The target is an amino acid-binding protein from an Acidobacteriota bacterium.

Target sequence: MRYAKELTLRLANRSGLLAEITSALWRKGVNIHAFSAEVDGRDGTLHLIVDKFTVAKKTLVESGWEAAEEKVLVLTLADKPGSLAFIASKLAEMGIDIRHAYAGAGDKGKTRMYLGVSDLTQARKALR

Starting minibinder sequence: SPIEVMAGGISVRVRDRDGDPRELIRQATIVYEDLALFFGPDHPAVRAFREAIERKAEEVARS

Predicted starting complex, target first:
């Protein structure tokens, strides 16, 4: 059971915004392992898992974006129906909310999942 | 209902706040164009997202 650092940006959705952010990171040699964009009406939330976290955060802040650092749970799940539902069920038994979830690139029948949860310590215990 | 994709390390979910399907499609199209510009229109997740937008547009046109 592992954690990862996540960058979170809350931005109004507009033409060119995501391309500006991703291009700025690319120009600094930052690889994006996982990318999650959520839009509710015109309000956007972007979650990023990157290989060079400190460089990425510095780049985004220097470019004028507010980027928050969060910790997320990292799971490798079998690419089968019910794998995520089983995890969600176990977390719910402990009263732990999943705030957001997204996938990285898969590997031979497995999917790496990133979960923003209400209590990382309790989530680790629930999934032991 | 949202317009969404999860593939290839890219996850996108666009939800309508006010029950306006034209605004939903507009917001999703903004995201699609940015993804296509950076990742390329042939990236599997980008193609899938375009297809999801097209399916929603067809649903709206039929209603």
């Amino acid at each position: 059971m592992r954690y990862a650092k996540e960058l979170t940006l809350r931005l109004a959705n507009r033409s060119g915004l995501l391309a500006e952010i991703t291009s700025a990171l690319w120009r600094k040699g930052v690889n994006i392992h996982a990318f999650s964009a959520e839009v509710d009406g015109r309000d956007g939330t972007l979650h990023l898992i990157v290989d060079k976290f400190t460089v990425a955060k510095k780049t985004l802040v220097e470019s004028g974006w507010e980027a928050a650092e969060e910790k997320v749970l990292v799971l490798t799940l079998a690419d089968k129906p019910g794998s995520l539902a089983f995890i969600a069920s176990k977390l719910a038994e402990m009263g732990i909310d999943i705030r957001h979830a997204y996938a990285g690139a898969g590997d031979k029948g497995k999917t790496r999942m990133y979960l923003g949860v209400s209590d990382l310590t309790q989530a680790r215990k629930a999934l032991r | 209902s949202p317009i969404e994709v999860m593939a290839g390390g890219i996850s996108v979910r666009v939800r309508d706040r006010d029950g306006d399907p034209r605004e939903l499609i507009r917001q999703a199209t903004i995201v699609y164009e940015d993804l296509a510009l950076f990742f390329g229109p042939d990236h599997p997740a980008v193609r899938a997202f375009r297809e999801a937008i097209e399916r929603k547009a067809e649903e709206v046109a039929r209603s």

Every structure and binding outcome here is predicted by computation, and none has been measured.

The first mutant is I10R, in the binder's second strand, where isoleucine only grazes the target's F35 and A103. Can so light a contact be handed to arginine? The result is a large predicted loss of affinity, and the complex can no longer be modelled with confidence. A long, charged side chain may be ill suited to these nonpolar neighbours, or the binder's strand may need its isoleucine. The starting sequence remains the working design.

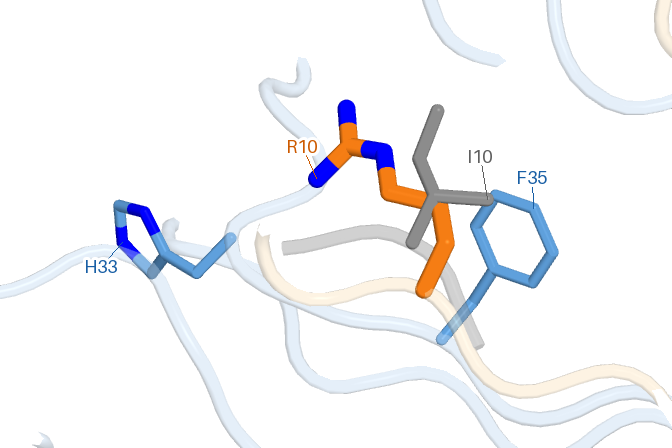
I10R beside the target's H33 and F35, with the old side chain in gray, the new one in orange and target residues in blue. Throughout, dashed lines are the polar contacts of just the one model drawn; the text goes by what most predictions agree on, which may be fewer bonds.

In the binder's first helix, D34 hydrogen bonds to the backbone of the target's G16, L17 and L18 and lies against G16, L18 and A19. What happens when D34K reverses its charge? Affinity is expected to fall steeply, and no reliable binding arrangement emerges. Target L17 to A19 begin a helix, where exposed backbone NH groups welcome a carboxylate. Aspartate probably caps that helix, a job lysine cannot do.

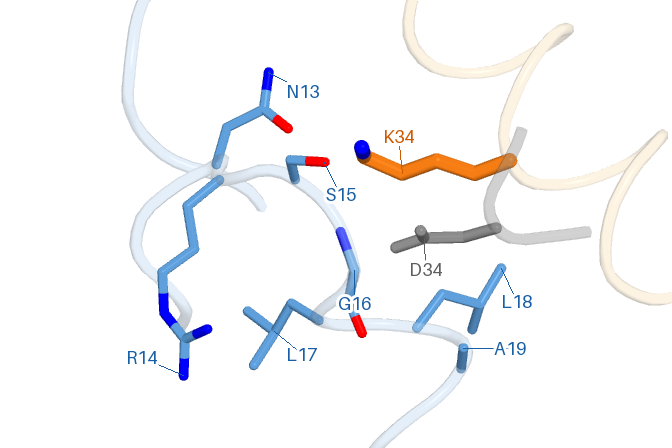
D34K with the target stretch from N13 to A19.

A turn further along, the binder's F38 rests on T22, S23 and W26 of the target helix. Does the larger ring of F38W serve this patch better? The mutant underperforms in silico. Tryptophan touches the same residues, and binder L35 now reaches target L18, so the contacts do not explain the loss. Phenylalanine stays.

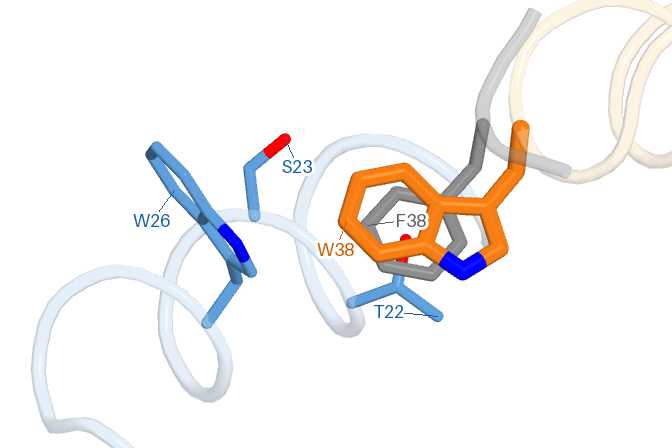
F38W against the target's T22, S23 and W26.

S11, in the binder's second strand, forms backbone hydrogen bonds with the target's F35 and A37 and sits against S36. How does S11I fare, given that isoleucine generally likes strands? It is expected to reduce affinity sharply. Isoleucine keeps the bond to A37 and reaches target Y102, but loses the bond to F35 and the contact with S36. Binder F39 picks up target F35, while binder M6 leaves A103 and binder F38 leaves W26. The added bulk seems to disturb the pairing of the strands.

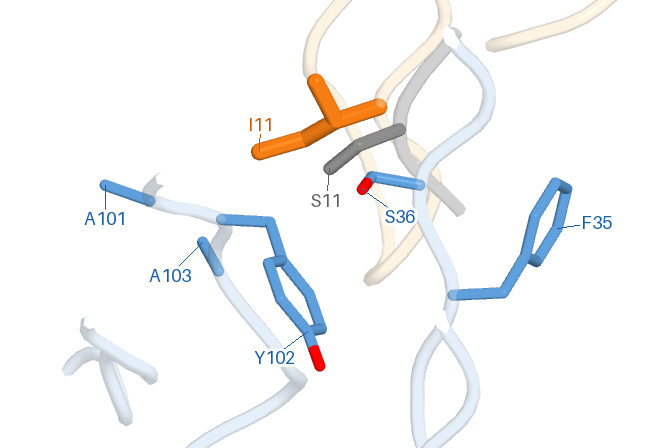
S11I among the target's F35, S36 and A101 to A103.

R55, in the binder's second helix, has no lasting contact with the target. Does the charge reversal R55E matter here? Predicted affinity is essentially unchanged. Glutamate also stays clear of the target, which suggests that this charge has little bearing on the interface. The edit is not kept.

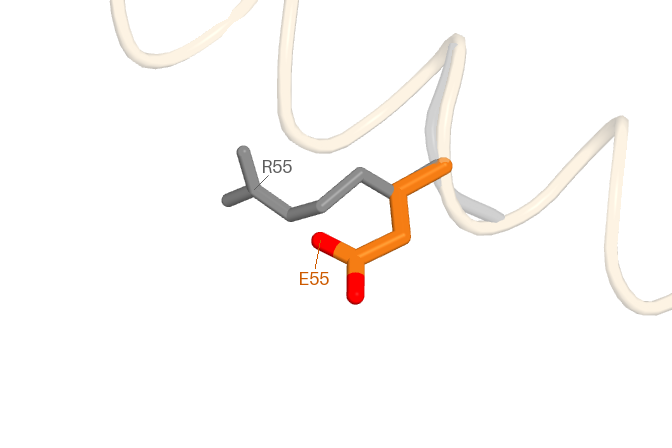
R55E, with no target residue near enough to draw.

L24, in the binder's first helix, likewise makes no steady contact with the target. What comes of L24I, which merely moves a branch of the side chain? This edit is expected to enhance affinity, and the mutant becomes the working design. I24 itself stays off the target, but a binder loop shifts its contacts. R17 gives up its salt bridge, packing and hydrogen bond to the backbone of target D40, and bonds to D40 through its own backbone instead. Binder D16 also comes near D40, like charge to like. These changes do not account for the gain, which may arise from packing within the binder.

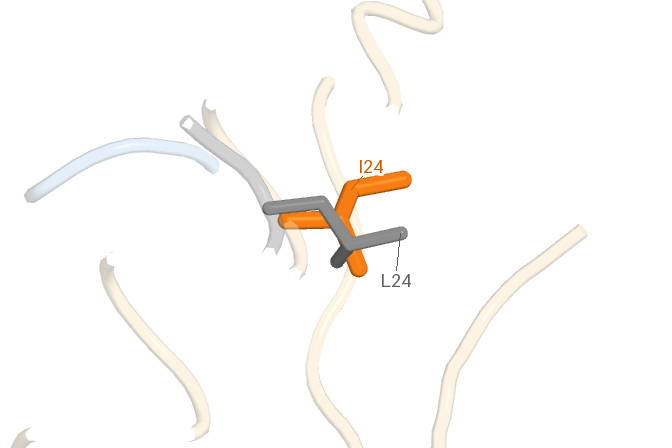
L24I, which has no target residue close enough to show.

With I24 in place, consider M6, which lies in the binder's first strand and leans on the target's A103. Can the similarly long, flexible side chain of M6K stand in? The outcome is a predicted loss. Lysine holds no steady contact with the target, probably because its charged tip prefers water to the methyl group of an alanine.

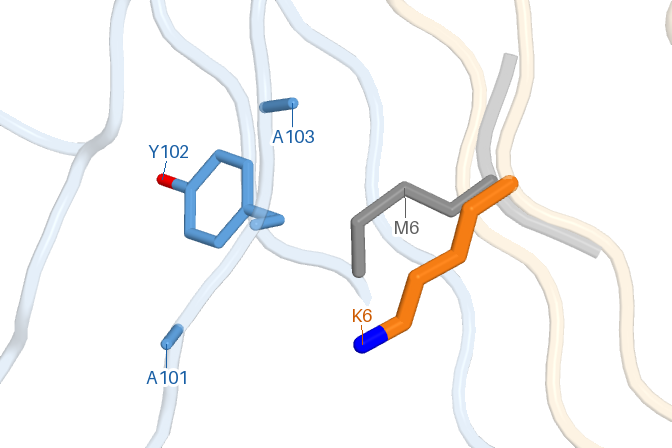
M6K near the target's A101, Y102 and A103.

V31, in the binder's first helix, nestles against the target's L18. Is there room for the extra carbon of V31L? In silico, the mutant underperforms the working design. Leucine touches target A37 instead, while binder L35 takes up L18 and binder Q27 reaches target V39. However, binder D34 loses A19, and binder F38 loses S23 and W26. The longer side chain appears to nudge the binder's helix off its seat on the target's.

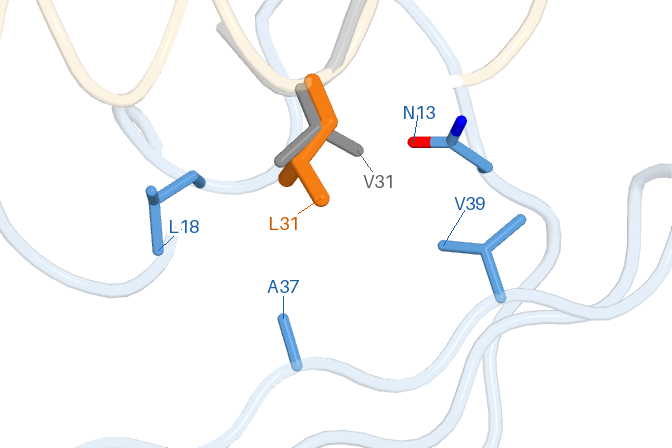
V31L with the target's N13, L18, A37 and V39.

The binder's loop residue R17 now holds target D40 only through a backbone hydrogen bond. Does its side chain count, if R17M replaces it? The edit is expected to reduce affinity. Methionine preserves the bond, and binder V12 gains a contact with target A37, so no lost contact explains the result. Perhaps a positive charge is useful near the target's acidic D40 and D43 even without a steady salt bridge.

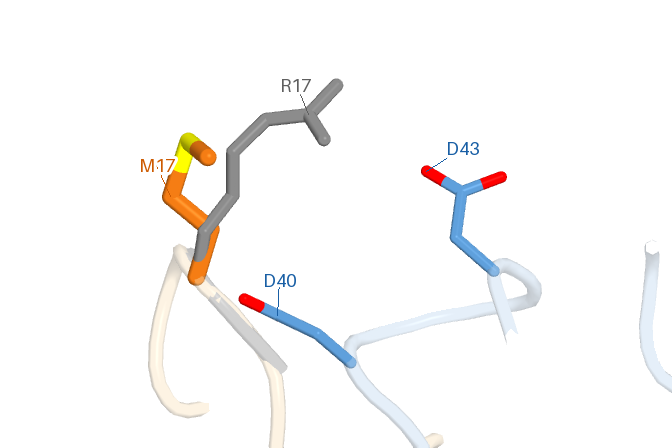
R17M near the target's D40 and D43.

E23, in the binder's first helix, forms a salt bridge with the target's R42. Is the same charge on a shorter stalk, E23D, enough? A loss of affinity is predicted. Aspartate makes no lasting contact with the target, and a new contact between binder D16 and target G41 does not compensate. The bridge probably needs the reach of glutamate.

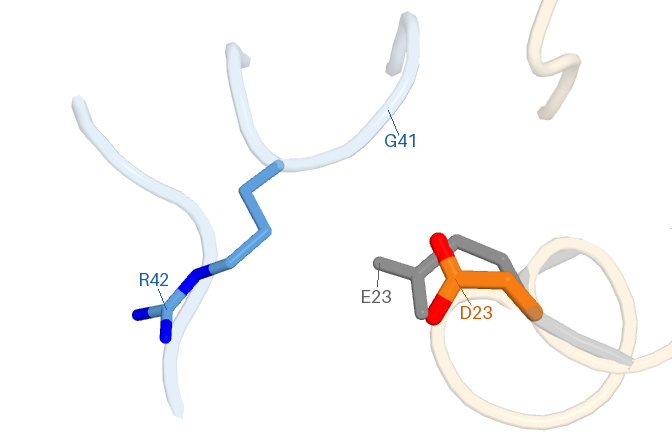
E23D beside the target's G41 and R42.

Return to the binder's S11, with its backbone bonds to target F35 and A37 and its contact with S36. Does S11M, offering a flexible, unbranched side chain, fit here? It brings a large predicted loss. Methionine keeps S36 and A37 and reaches target Y102, and binder I10 settles on F35, but the backbone bond to F35 disappears again. The binder's helix also loosens, with V31 leaving target L18, D34 leaving A19 and F38 leaving S23. Since isoleucine and methionine break the same bond, the position probably needs a small residue.

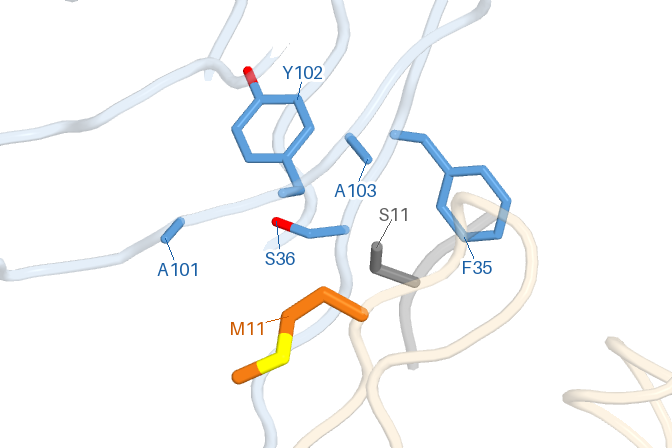
S11M with the target's F35, S36 and A101 to A103.

The binder's D34 still bonds to the backbone of target G16 to L18. Could the hydroxyl of D34Y take over? The mutant underperforms by a wide margin in silico, and its placement on the target becomes uncertain. Tyrosine can hydrogen bond, but it is bulky and neutral. Together with the lysine result, this suggests that the start of the target helix calls for a compact, negatively charged partner.

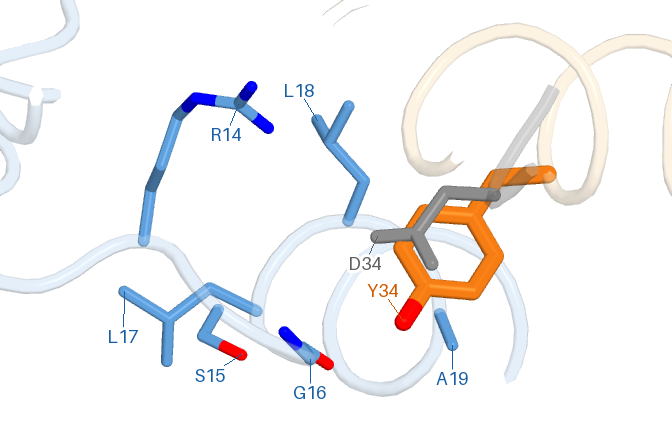
D34Y with the target stretch from R14 to A19.

Back in the second strand, the binder's I10 just brushes target F35 and A103. What does an aromatic ring, I10Y, make of that spot? Predicted affinity drops heavily. Tyrosine does pack against F35, and binder Q27 gains target V39, but binder V31, D34 and F38 lose their respective contacts with target L18, A19 and S23. A closer local contact apparently comes at the expense of the helix's fit.

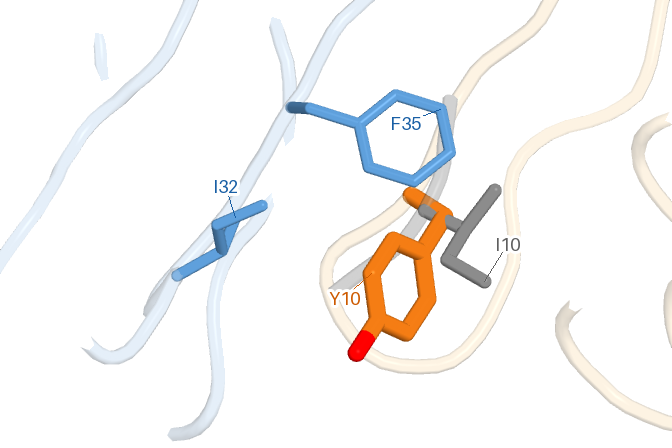
I10Y beside the target's I32 and F35.

Q27, in the binder's first helix, hydrogen bonds to target N13 through both side chain and backbone, and lies against G41 and R42. Will the shorter amide of Q27N do as well? It is expected to reduce affinity. Asparagine keeps the backbone bond and finds the backbone of G41, but loses the side-chain bond to N13 and the packing on G41 and R42. Binder V12 and I30 gain contacts with target A37 and N13, respectively, and binder D16 moves away from D40, yet these do not make up the difference. Glutamine's length probably lets it span both target loops.

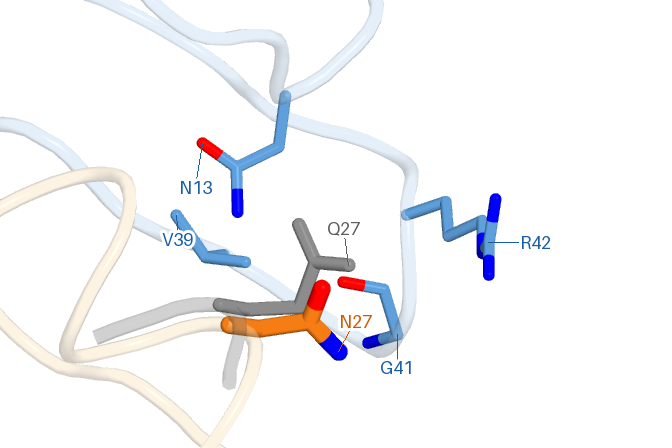
Q27N among the target's N13, V39, G41 and R42.

What if the binder's I10, so lightly engaged with target F35 and A103, shrinks through I10A? The predicted loss is again large. Alanine contacts F35, but the same helix contacts with target L18, A19 and S23 vanish as with tyrosine. Charged, aromatic and small replacements all fare badly, so excess bulk cannot be the whole explanation. Isoleucine's particular shape may hold the binder's strand and helix in the right relation to each other.

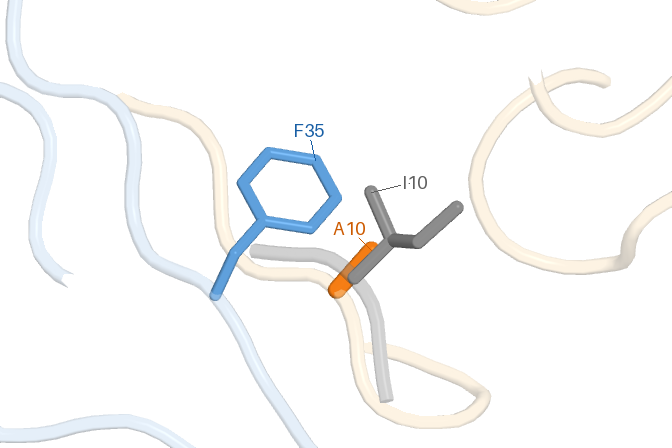
I10A next to the target's F35.

F49 sits in the binder's second helix and has no persistent contact with the target. What follows when F49L trades its ring for a smaller aliphatic side chain? The mutant outperforms the working design in silico, and the edit is kept. L49 does not engage the target either, but binder I10 now packs on target F35, Q27 on V39 and F39 on T22. A plausible reading is that repacking inside the binder lets its binding face settle more closely.

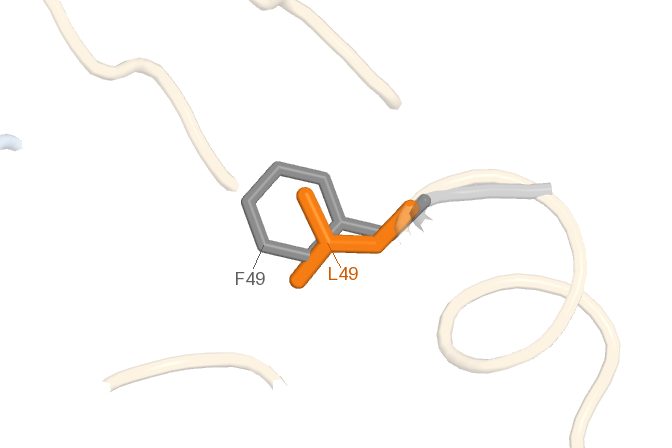
F49L, with no target residue close enough to be drawn.

The best design overall is thus L24I/F49L, with a confidently modelled interface and a large predicted gain over the start.

Final sequence: SPIEVMAGGISVRVRDRDGDPREIIRQATIVYEDLALFFGPDHPAVRALREAIERKAEEVARS

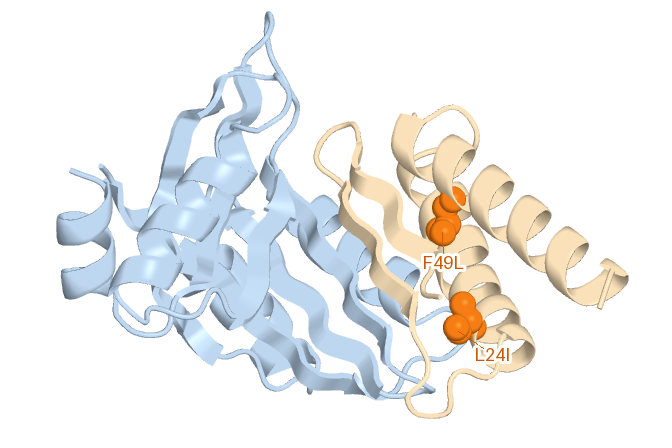
The whole final complex, with the target in pale blue, the binder in pale orange and the changed side chains, I24 and L49, as orange spheres.

What, then, does this target want from a binder? The predictions favor a strand that pairs with the target's F35 to G41 through the backbone of binder G9, S11, R13 and R15, with small serine at position 11 and isoleucine at 10. Alongside it they favor a helix with aspartate at 34 to cap the target helix, compact valine at 31 against L18, and phenylalanine at 38 against T22, S23 and W26. At the edges, they prefer nonpolar binder M6 on target A103, positive binder R17 near D40, and the full length of binder Q27 and E23 to reach N13 and R42.

They disfavor added bulk at binder positions 11, 31 and 38, shortened polar side chains at 23 and 27, a charge at 6, and every replacement tried at 10 and 34. The predicted gains come from behind the interface, where isoleucine at 24 and leucine at 49 keep those positions hydrophobic and seem to adjust how the binder presents its contacting residues.